The starting design is a nanobody that sits against a bacterial MarR family protein, covering two of its loops and the neighbouring helices.

Target sequence: MSGRFRYRRVYDDASSADEARVLVDRVWPRGVRKEELDLTEWLREVAPSTELRQWYSHQPEKFAEFRRRYRAQLRAPDRRRAVEHLDELARRGDVVLLTATRDADHSQAAVLAEWLNERQP

Starting nanobody: EVQLVESGGGVVQPGGSLRLSCAASGFTFRIYVMYWYRQAAGIERELIASITLVGRALYVDSVKGRFTISRDNSENTMYLQMNSLRAEDTGLYYCAAREQGGSISDSYWGQGTLVTVSS

Backbone model:
């Protein structure tokens, strides 16, 4: 039952040859050069809306509601292609979702990993 | 005008080799992630290999060890070396390109090159 999607902070991660490494932040991480981050993809389309991100403002006490709202966004038609692409990558092997968010356990990457793993074909 | 043009397909016996090329023009090749897809008759197109801006390659299990993706940024060309070919490798092979951070719907596609593996 291990899911194919995991998440990590981009600053804490060490490369693995067998994983697809997908950045899911809307904005490129500050202080990171592209050659320093061995990315398969930067998939900003899957990130929460600007409104939801601003409302959340990294406040962990809001996480339960953030999770509900972000999961609803992931089901919307405008996320379909990005979600399909993530599923496509997962057919080749494990996928690590990367985020610059300091508290990754209360991040969109954590919500996304959980949601994608629940949808296993 | 953006173009991706595949070449190198053909008919080959099982165990044989082919080298596919994807020549790109009309965009800044070196900042795009490049992909090979394969489509067998009656089946949805499948991603089989990708290569990042820095040369990291990923493969589906069915081609690992037999296929090698590579890119030459000075020639704006991606390659797929296909060794130990099998009947199930038969299909239309497409290259695709997408800029990092770009929309999935803005991917560029080639027209495909046919590979037939027949005994």
């Amino acid at each position: 039952m291990s899911g194919r999607f995991r998440y990590r902070r981009v600053y804490d991660d060490a490369s693995s040859a067998d994983e697809a490494r997908v950045l899911v932040d809307r904005v490129w991480p500050r202080g990171v050069r592209k050659e320093e981050l061995d990315l398969t993809e930067w998939l900003r389309e899957v990130a929460p809306s600007t409104e939801l991100r601003q409302w959340y403002s990294h406040q962990p006490e809001k996480f339960a509601e953030f999770r509900r709202r972000y999961r609803a966004q992931l089901r919307a038609p405008d996320r379909r292609r990005a979600v399909e692409h993530l599923d496509e990558l997962a057919r080749r092997g494990d996928v690590v979702l990367l985020t610059a968010t300091r508290d990754a356990d209360h991040s969109q990457a954590a919500v996304l990993a959980e949601w994608l793993n629940e949808r296993q074909p | 005008e953006v173009q991706l043009v595949e070449s190198g397909g053909g008919v080959v016996q099982p165990g044989g080799s082919l080298r596919l090329s994807c020549a790109a023009s009309g965009f800044t090749f070196r900042i795009y992630v490049m992909y090979w897809y394969r489509q067998a008759a009656g089946i949805e197109r499948e991603l089989i290999a990708s290569i990042t801006l820095v040369g990291r390659a990923l493969y589906v299990d069915s081609v690992k060890g037999r296929f090698t993706i590579s890119r030459d940024n000075s020639e704006n060309t991606m390659y797929l070396q296909m060794n130990s070919l099998r009947a199930e490798d038969t299909g239309l092979y497409y290259c695709a390109a997408r800029e990092q951070g770009g929309s999935i719907s803005d991917s560029y596609w080639g027209q495909g090159t046919l590979v037939t593996v027949s005994s």

Numbering runs sequentially along each chain and follows no antibody scheme. All structures and outcomes here are computed predictions, and real binding may differ.

The binder's CDR3 lies along target residues E41 to E45, with its I104 reaching the helix that carries target R81 and H85. In CDR2, R56 forms a salt bridge with target D38, and L58 rests against target A20, T40 and R92. Binder Y35, Y37 and S50 hydrogen-bond to target E41, E88 and R92, respectively. This design is the first running best.

## Candidate 1: leucine at 100

What happens when we swap Q to L at position 100, in CDR3?

Result: Predicted affinity rises, and this candidate becomes the running best. Glutamine lies against target E41 and W42 and hydrogen-bonds to the W42 backbone. Leucine gives up that bond but keeps both neighbours and adds target K34 and L39, while binder L58 picks up target D18. The broader nonpolar packing seems to outweigh the lost bond.

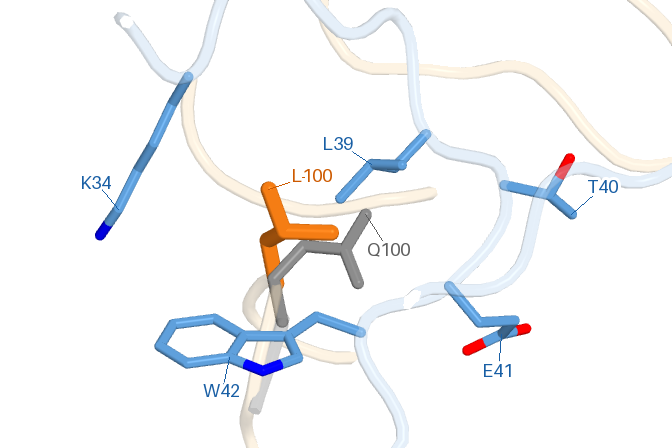
Q to L at position 100, with the old side chain gray, the new one orange, and target K34, L39, T40, E41 and W42 blue. Only one of the repeated predictions is pictured each time, with dashes for its possible hydrogen bonds; the text goes by what most predictions agree on, which may be fewer bonds.

## Candidate 2: asparagine at 100

How about L to N at position 100?

Result: It scores far below the running best. Leucine's packing gives way to a complex that cannot be placed reliably. Asparagine is polar and shorter than glutamine, so it may offer neither leucine's greasy surface nor glutamine's reach.

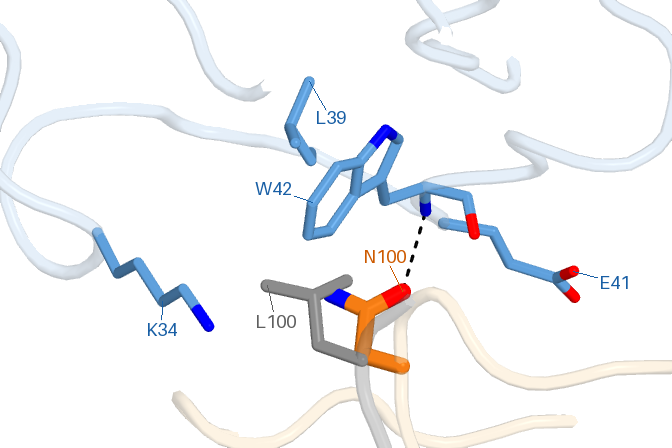
L to N at position 100, with target K34, L39, E41 and W42.

## Candidate 3: arginine at 104

Further along CDR3, what does I to R at position 104 do?

Result: Predicted affinity falls sharply. Isoleucine nestles against target L43, R81 and H85, its backbone bonded to target E45. Arginine yields no dependable binding arrangement, plausibly because it brings a long, positive side chain close to target R81.

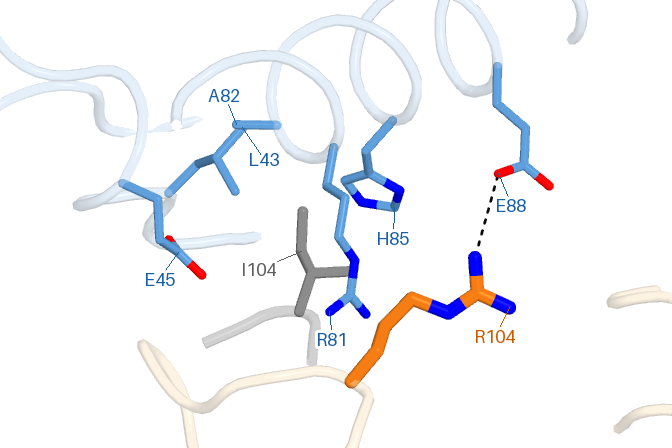
I to R at position 104, with target L43, E45, R81 and H85.

## Candidate 4: lysine at 104

And I to K at position 104?

Result: It comes out far behind in the prediction. Lysine holds none of isoleucine's contacts steadily. Binder Y35 and Y37 lose their hydrogen bonds to target E41 and E88, while binder L53 meets target E35, suggesting that the nanobody shifts without its hydrophobic anchor.

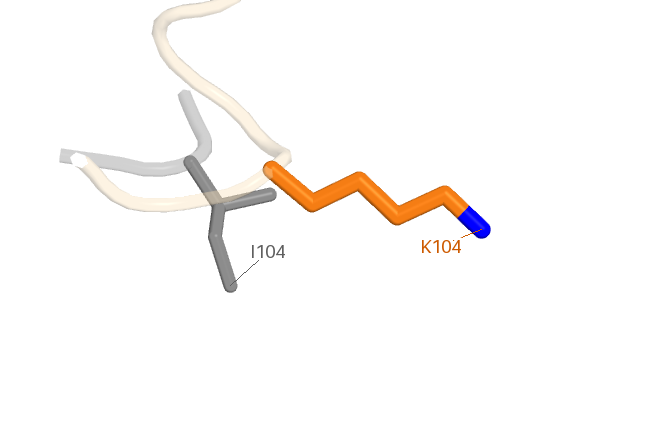
I to K at position 104, with the old binder laid onto the new pose and no target residue near enough to draw.

## Candidate 5: tyrosine at 56

In CDR2, what follows from R to Y at position 56?

Result: The swap is predicted to be strongly deleterious. Although close to the positive target R21, arginine pairs with target D38 and bonds to the backbone of target A17. Tyrosine cannot form that salt bridge, which may explain why the binder's placement becomes uncertain.

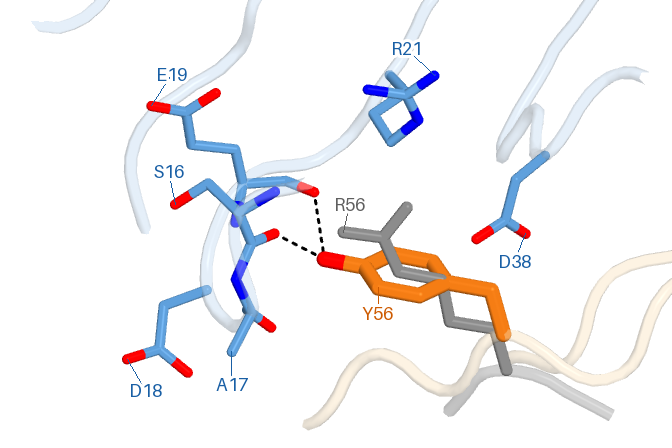
R to Y at position 56, with target A17, R21 and D38.

## Candidate 6: phenylalanine at 59

What do we expect from Y to F at position 59, also in CDR2?

Result: It is predicted to be neutral, and tyrosine stays. Either ring only grazes target R92, so the hydroxyl appears to contribute little.

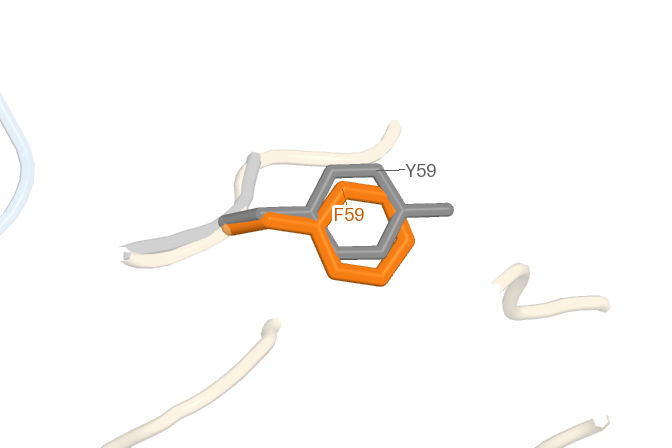
Y to F at position 59, with no target residue near enough to draw.

## Candidate 7: leucine at 101

Back in CDR3, how does G to L at position 101 fare?

Result: Predicted affinity decreases. Glycine only brushes target W42 and R44, whereas leucine lies against target W28, K34 and W42 and bonds through its backbone to R44. However, binder Y35, L58 and L100 lose packing against target E41, T40 and W42, respectively. The local gain seems to unsettle the wider interface.

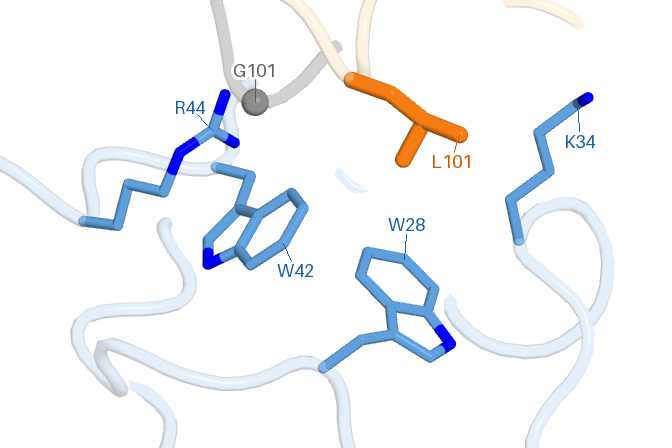
G to L at position 101, with target W28, K34, W42 and R44.

## Candidate 8: proline at 101

What if the swap is G to P at position 101?

Result: This candidate scores far below the running best, with no trustworthy docking geometry. Proline restricts the backbone and removes its amide hydrogen, so it may forbid the shape that glycine allows beside target W42.

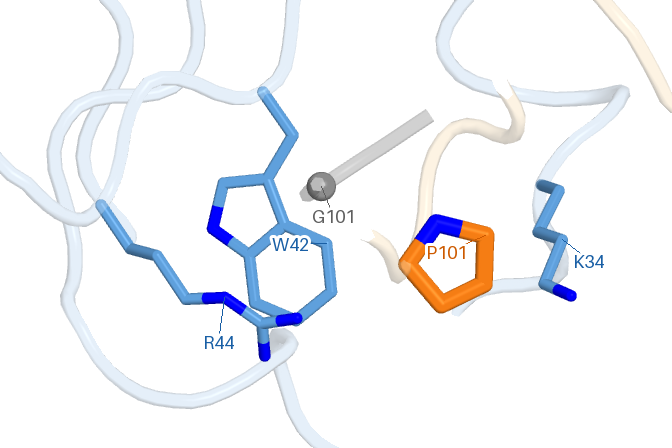
G to P at position 101, with target K34, W42 and R44.

## Candidate 9: positions 103 and 104

What do S to K at position 103 and I to H at position 104 do together in CDR3?

Result: Predicted affinity falls steeply. Serine's hydrogen bond to target E45 and isoleucine's packing are both at stake, and the new complex is too uncertain to read. The loss fits a need for a hydrophobic residue at 104, but neither swap can be blamed alone.

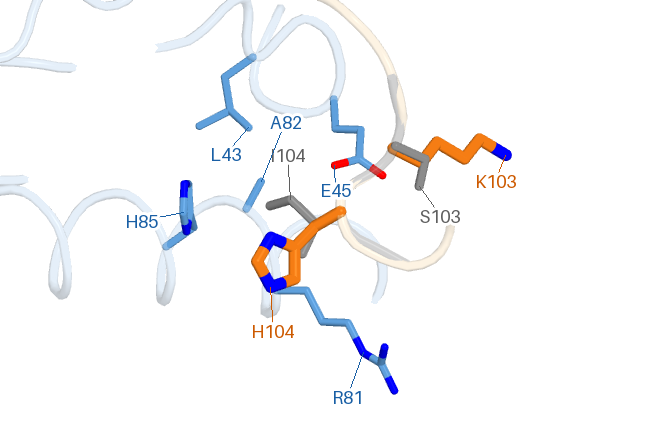
S to K at position 103 and I to H at position 104, with target L43, E45, R81 and H85.

## Candidate 10: tyrosine at 33

Turning to CDR1, what about V to Y at position 33?

Result: It comes out behind in the prediction. Valine scarcely reaches target T40, while tyrosine presses against both T40 and E41. Binder T52 loses its bond to target D38, and binder Y37 and L100 lose packing against target E88 and L39. The larger ring may push its neighbours out of place.

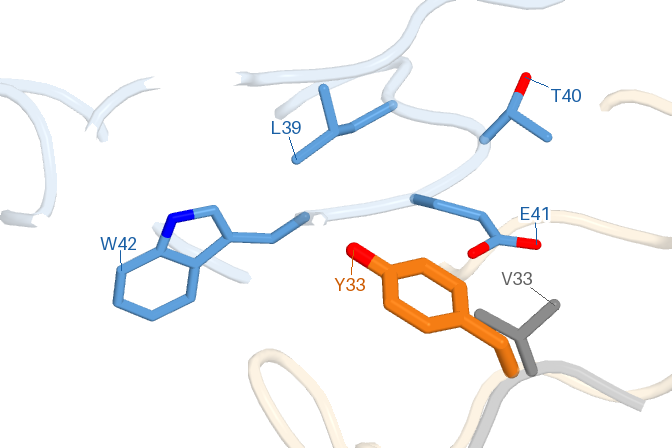
V to Y at position 33, with target L39, T40, E41 and W42.

## Candidate 11: glutamine at 101

How does a polar swap, G to Q at position 101, compare?

Result: It scores below the running best. Unlike glycine, glutamine packs against target K34 and W42 and makes a backbone bond to target R44. As with leucine, binder Y35 and L58 lose packing against target E41 and T40, suggesting a cost unrelated to polarity.

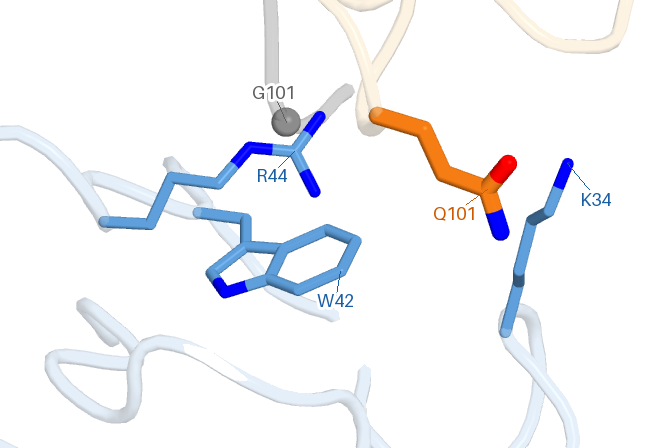
G to Q at position 101, with target K34, W42 and R44.

## Candidate 12: arginine at 59

What does adding a charge, Y to R at position 59, bring?

Result: Predicted affinity is essentially unchanged, and the swap is not kept. Arginine, like tyrosine, makes only glancing contact with target R92, probably too little for its charge to matter.

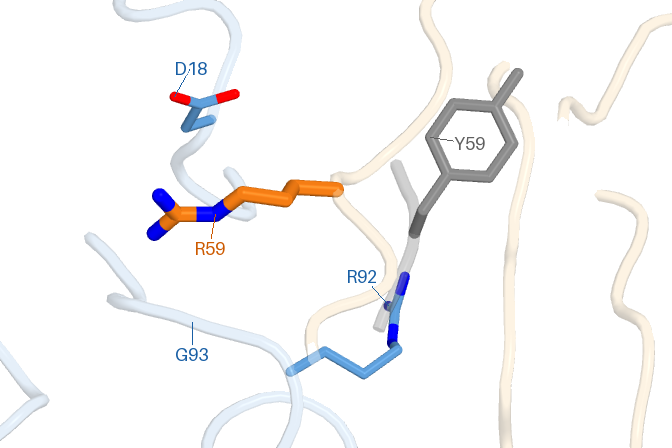
Y to R at position 59, with target D18, R92 and G93.

## Candidate 13: tyrosine at 101

Where does an aromatic swap, G to Y at position 101, land?

Result: It is predicted to be deleterious. Tyrosine gains the same contacts as leucine at this position, while binder Y35, L58 and L100 lose packing against target E41, T40 and K34. Such different side chains paying a similar price suggests that glycine's smallness or flexibility is what counts.

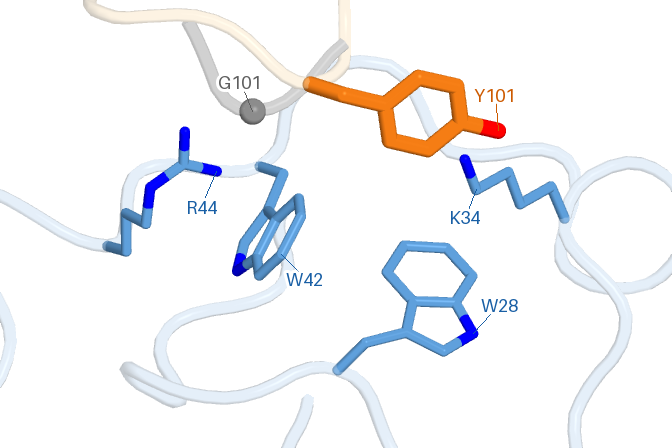
G to Y at position 101, with target W28, K34, W42 and R44.

## Candidate 14: threonine at 107

What comes of S to T at position 107, late in CDR3?

Result: Predicted affinity increases, giving a new running best. Neither residue keeps a stable contact with the target, and binder L47 and S50 lose their contacts with target R92. The contacts do not explain the gain.

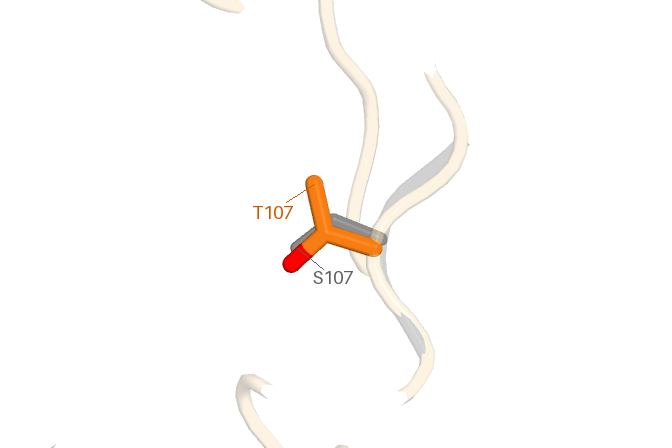
S to T at position 107, with no target residue near enough to draw.

## Candidate 15: tryptophan at 58

How does CDR2 respond to L to W at position 58?

Result: The candidate comes out far behind in the prediction. Leucine fits among target D18, E19, A20, T40 and R92; tryptophan keeps only A20 and T40 and adds L89. Binder E46 gains a salt bridge to target R92, but binder Y37 lets go of target E88 and binder R56 loses its bond to target A17. The ring is probably too bulky here.

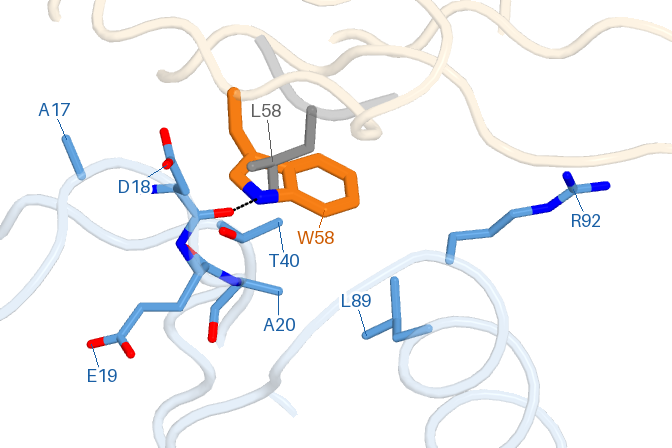
L to W at position 58, with target D18, E19, A20, T40, L89 and R92.

## Candidate 16: positions 35 and 103

What happens with Y to N at position 35, in CDR1, alongside S to T at position 103, in CDR3?

Result: The pair scores above the running best, and both swaps are carried forward. Asparagine gives up tyrosine's bond and packing with target E41, and threonine rests against target E45 where serine makes a hydrogen bond. Binder G101 gains a backbone-to-backbone bond with target W42, and binder L47 and S50 regain target R92. Meanwhile, binder R98 loses its bond to target H85, and binder L100 leaves target K34. The interface may settle more favorably overall, but the credit cannot be divided between the swaps.

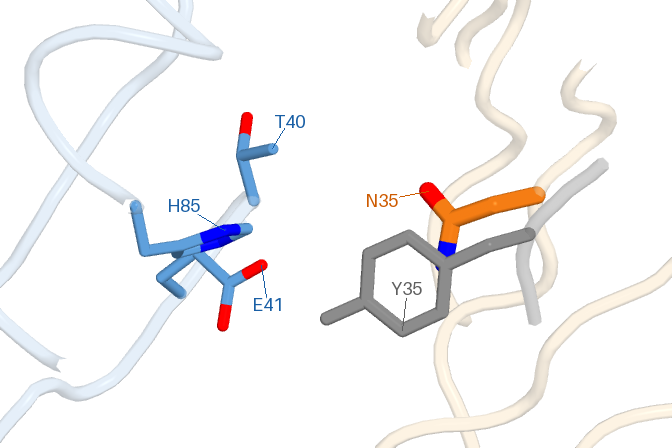
Y to N at position 35, with target T40, E41 and H85.

## Candidate 17: positions 50 and 100

What about S to D at position 50, in CDR2, with L to Y at position 100?

Result: Predicted affinity falls. Aspartate turns serine's hydrogen bond with target R92 into a salt bridge. Tyrosine keeps target L39, bonds to its backbone and trades target E41 for K34. Binder R98 regains target H85, but binder L47 and R56 lose packing against target R92 and R21. The new polar bonds may not repay the lost packing, though either swap could be responsible.

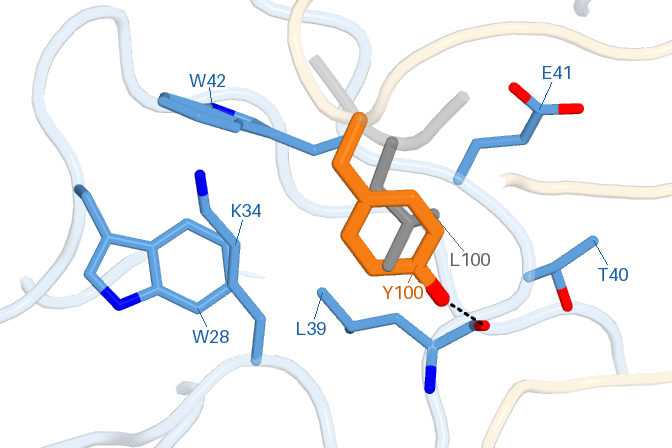
L to Y at position 100, with target K34, L39, E41 and W42.

## Candidate 18: tyrosine at 56 revisited

How does R to Y at position 56 behave in the current running best?

Result: Predicted affinity again decreases sharply, and no reliable placement emerges. Arginine here bonds to the backbones of target A17, E19 and D38 besides making its salt bridge, a network tyrosine is unlikely to reproduce.

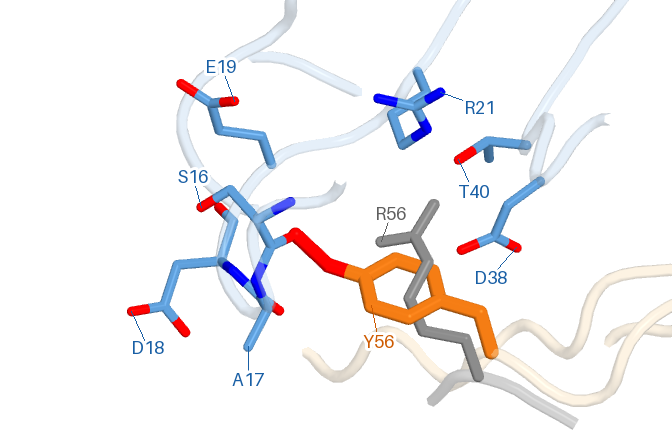
R to Y at position 56, with target A17, E19, R21 and D38.

## Candidate 19: tyrosine at 102

What is the effect of G to Y at position 102, in CDR3?

Result: It scores far below the running best. Both residues merely skim target W42 and E45, so the contacts offer no explanation. The loop may need glycine's backbone freedom.

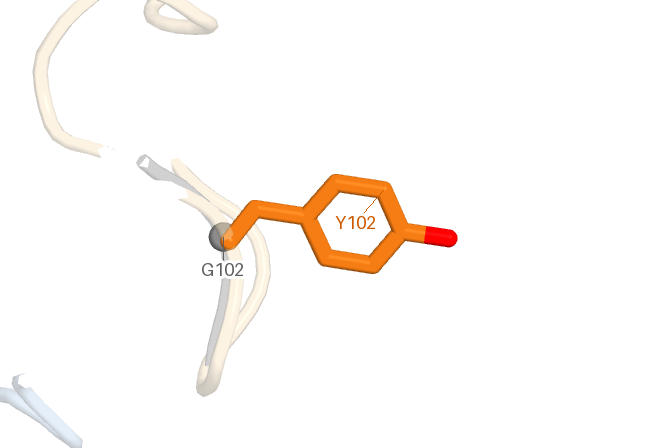
G to Y at position 102, with no target residue near enough to draw.

## What this target wants

The overall best is candidate 16, which comes out far ahead of the start in the prediction and has a confidently modelled interface. It carries Y to N at position 35, Q to L at position 100, S to T at position 103 and S to T at position 107.

Final nanobody: EVQLVESGGGVVQPGGSLRLSCAASGFTFRIYVMNWYRQAAGIERELIASITLVGRALYVDSVKGRFTISRDNSENTMYLQMNSLRAEDTGLYYCAARELGGTISDTYWGQGTLVTVSS

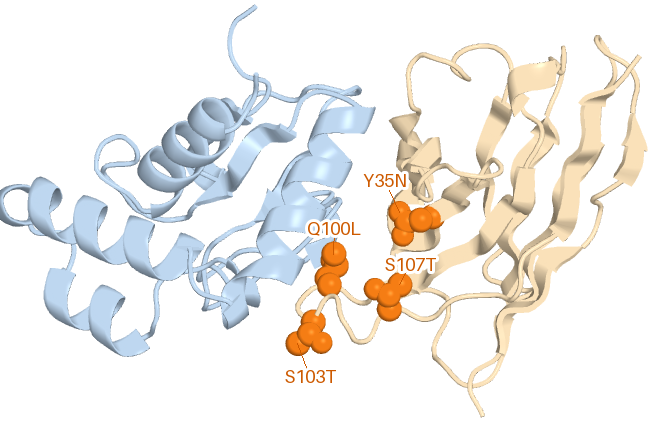
The whole final complex, with the target pale blue, the binder pale orange and the side chains that differ from the start as orange spheres.

The predictions favor medium-sized hydrophobic side chains on the binder: L58 against target A20, T40 and R92, L100 against target L39 and E41, and I104 against target L43, R81 and H85. They also favor arginine at 56, to engage target D38 and the nearby backbone. Binder Y37, S50, T52 and R98 add polar links to target E88, R92, D38 and E41, though none is varied alone.

Glycine is preferred at binder positions 101 and 102, and valine over tyrosine at 33. Threonine at 107 is favored for unclear reasons, N35 and T103 are supported only as a pair, and position 59 tolerates both swaps tried. The predictions argue against positive charge at 104, asparagine at 100, tyrosine at 56 and tryptophan at 58, and more generally against bulk that wins local contacts at the expense of the rest of the interface.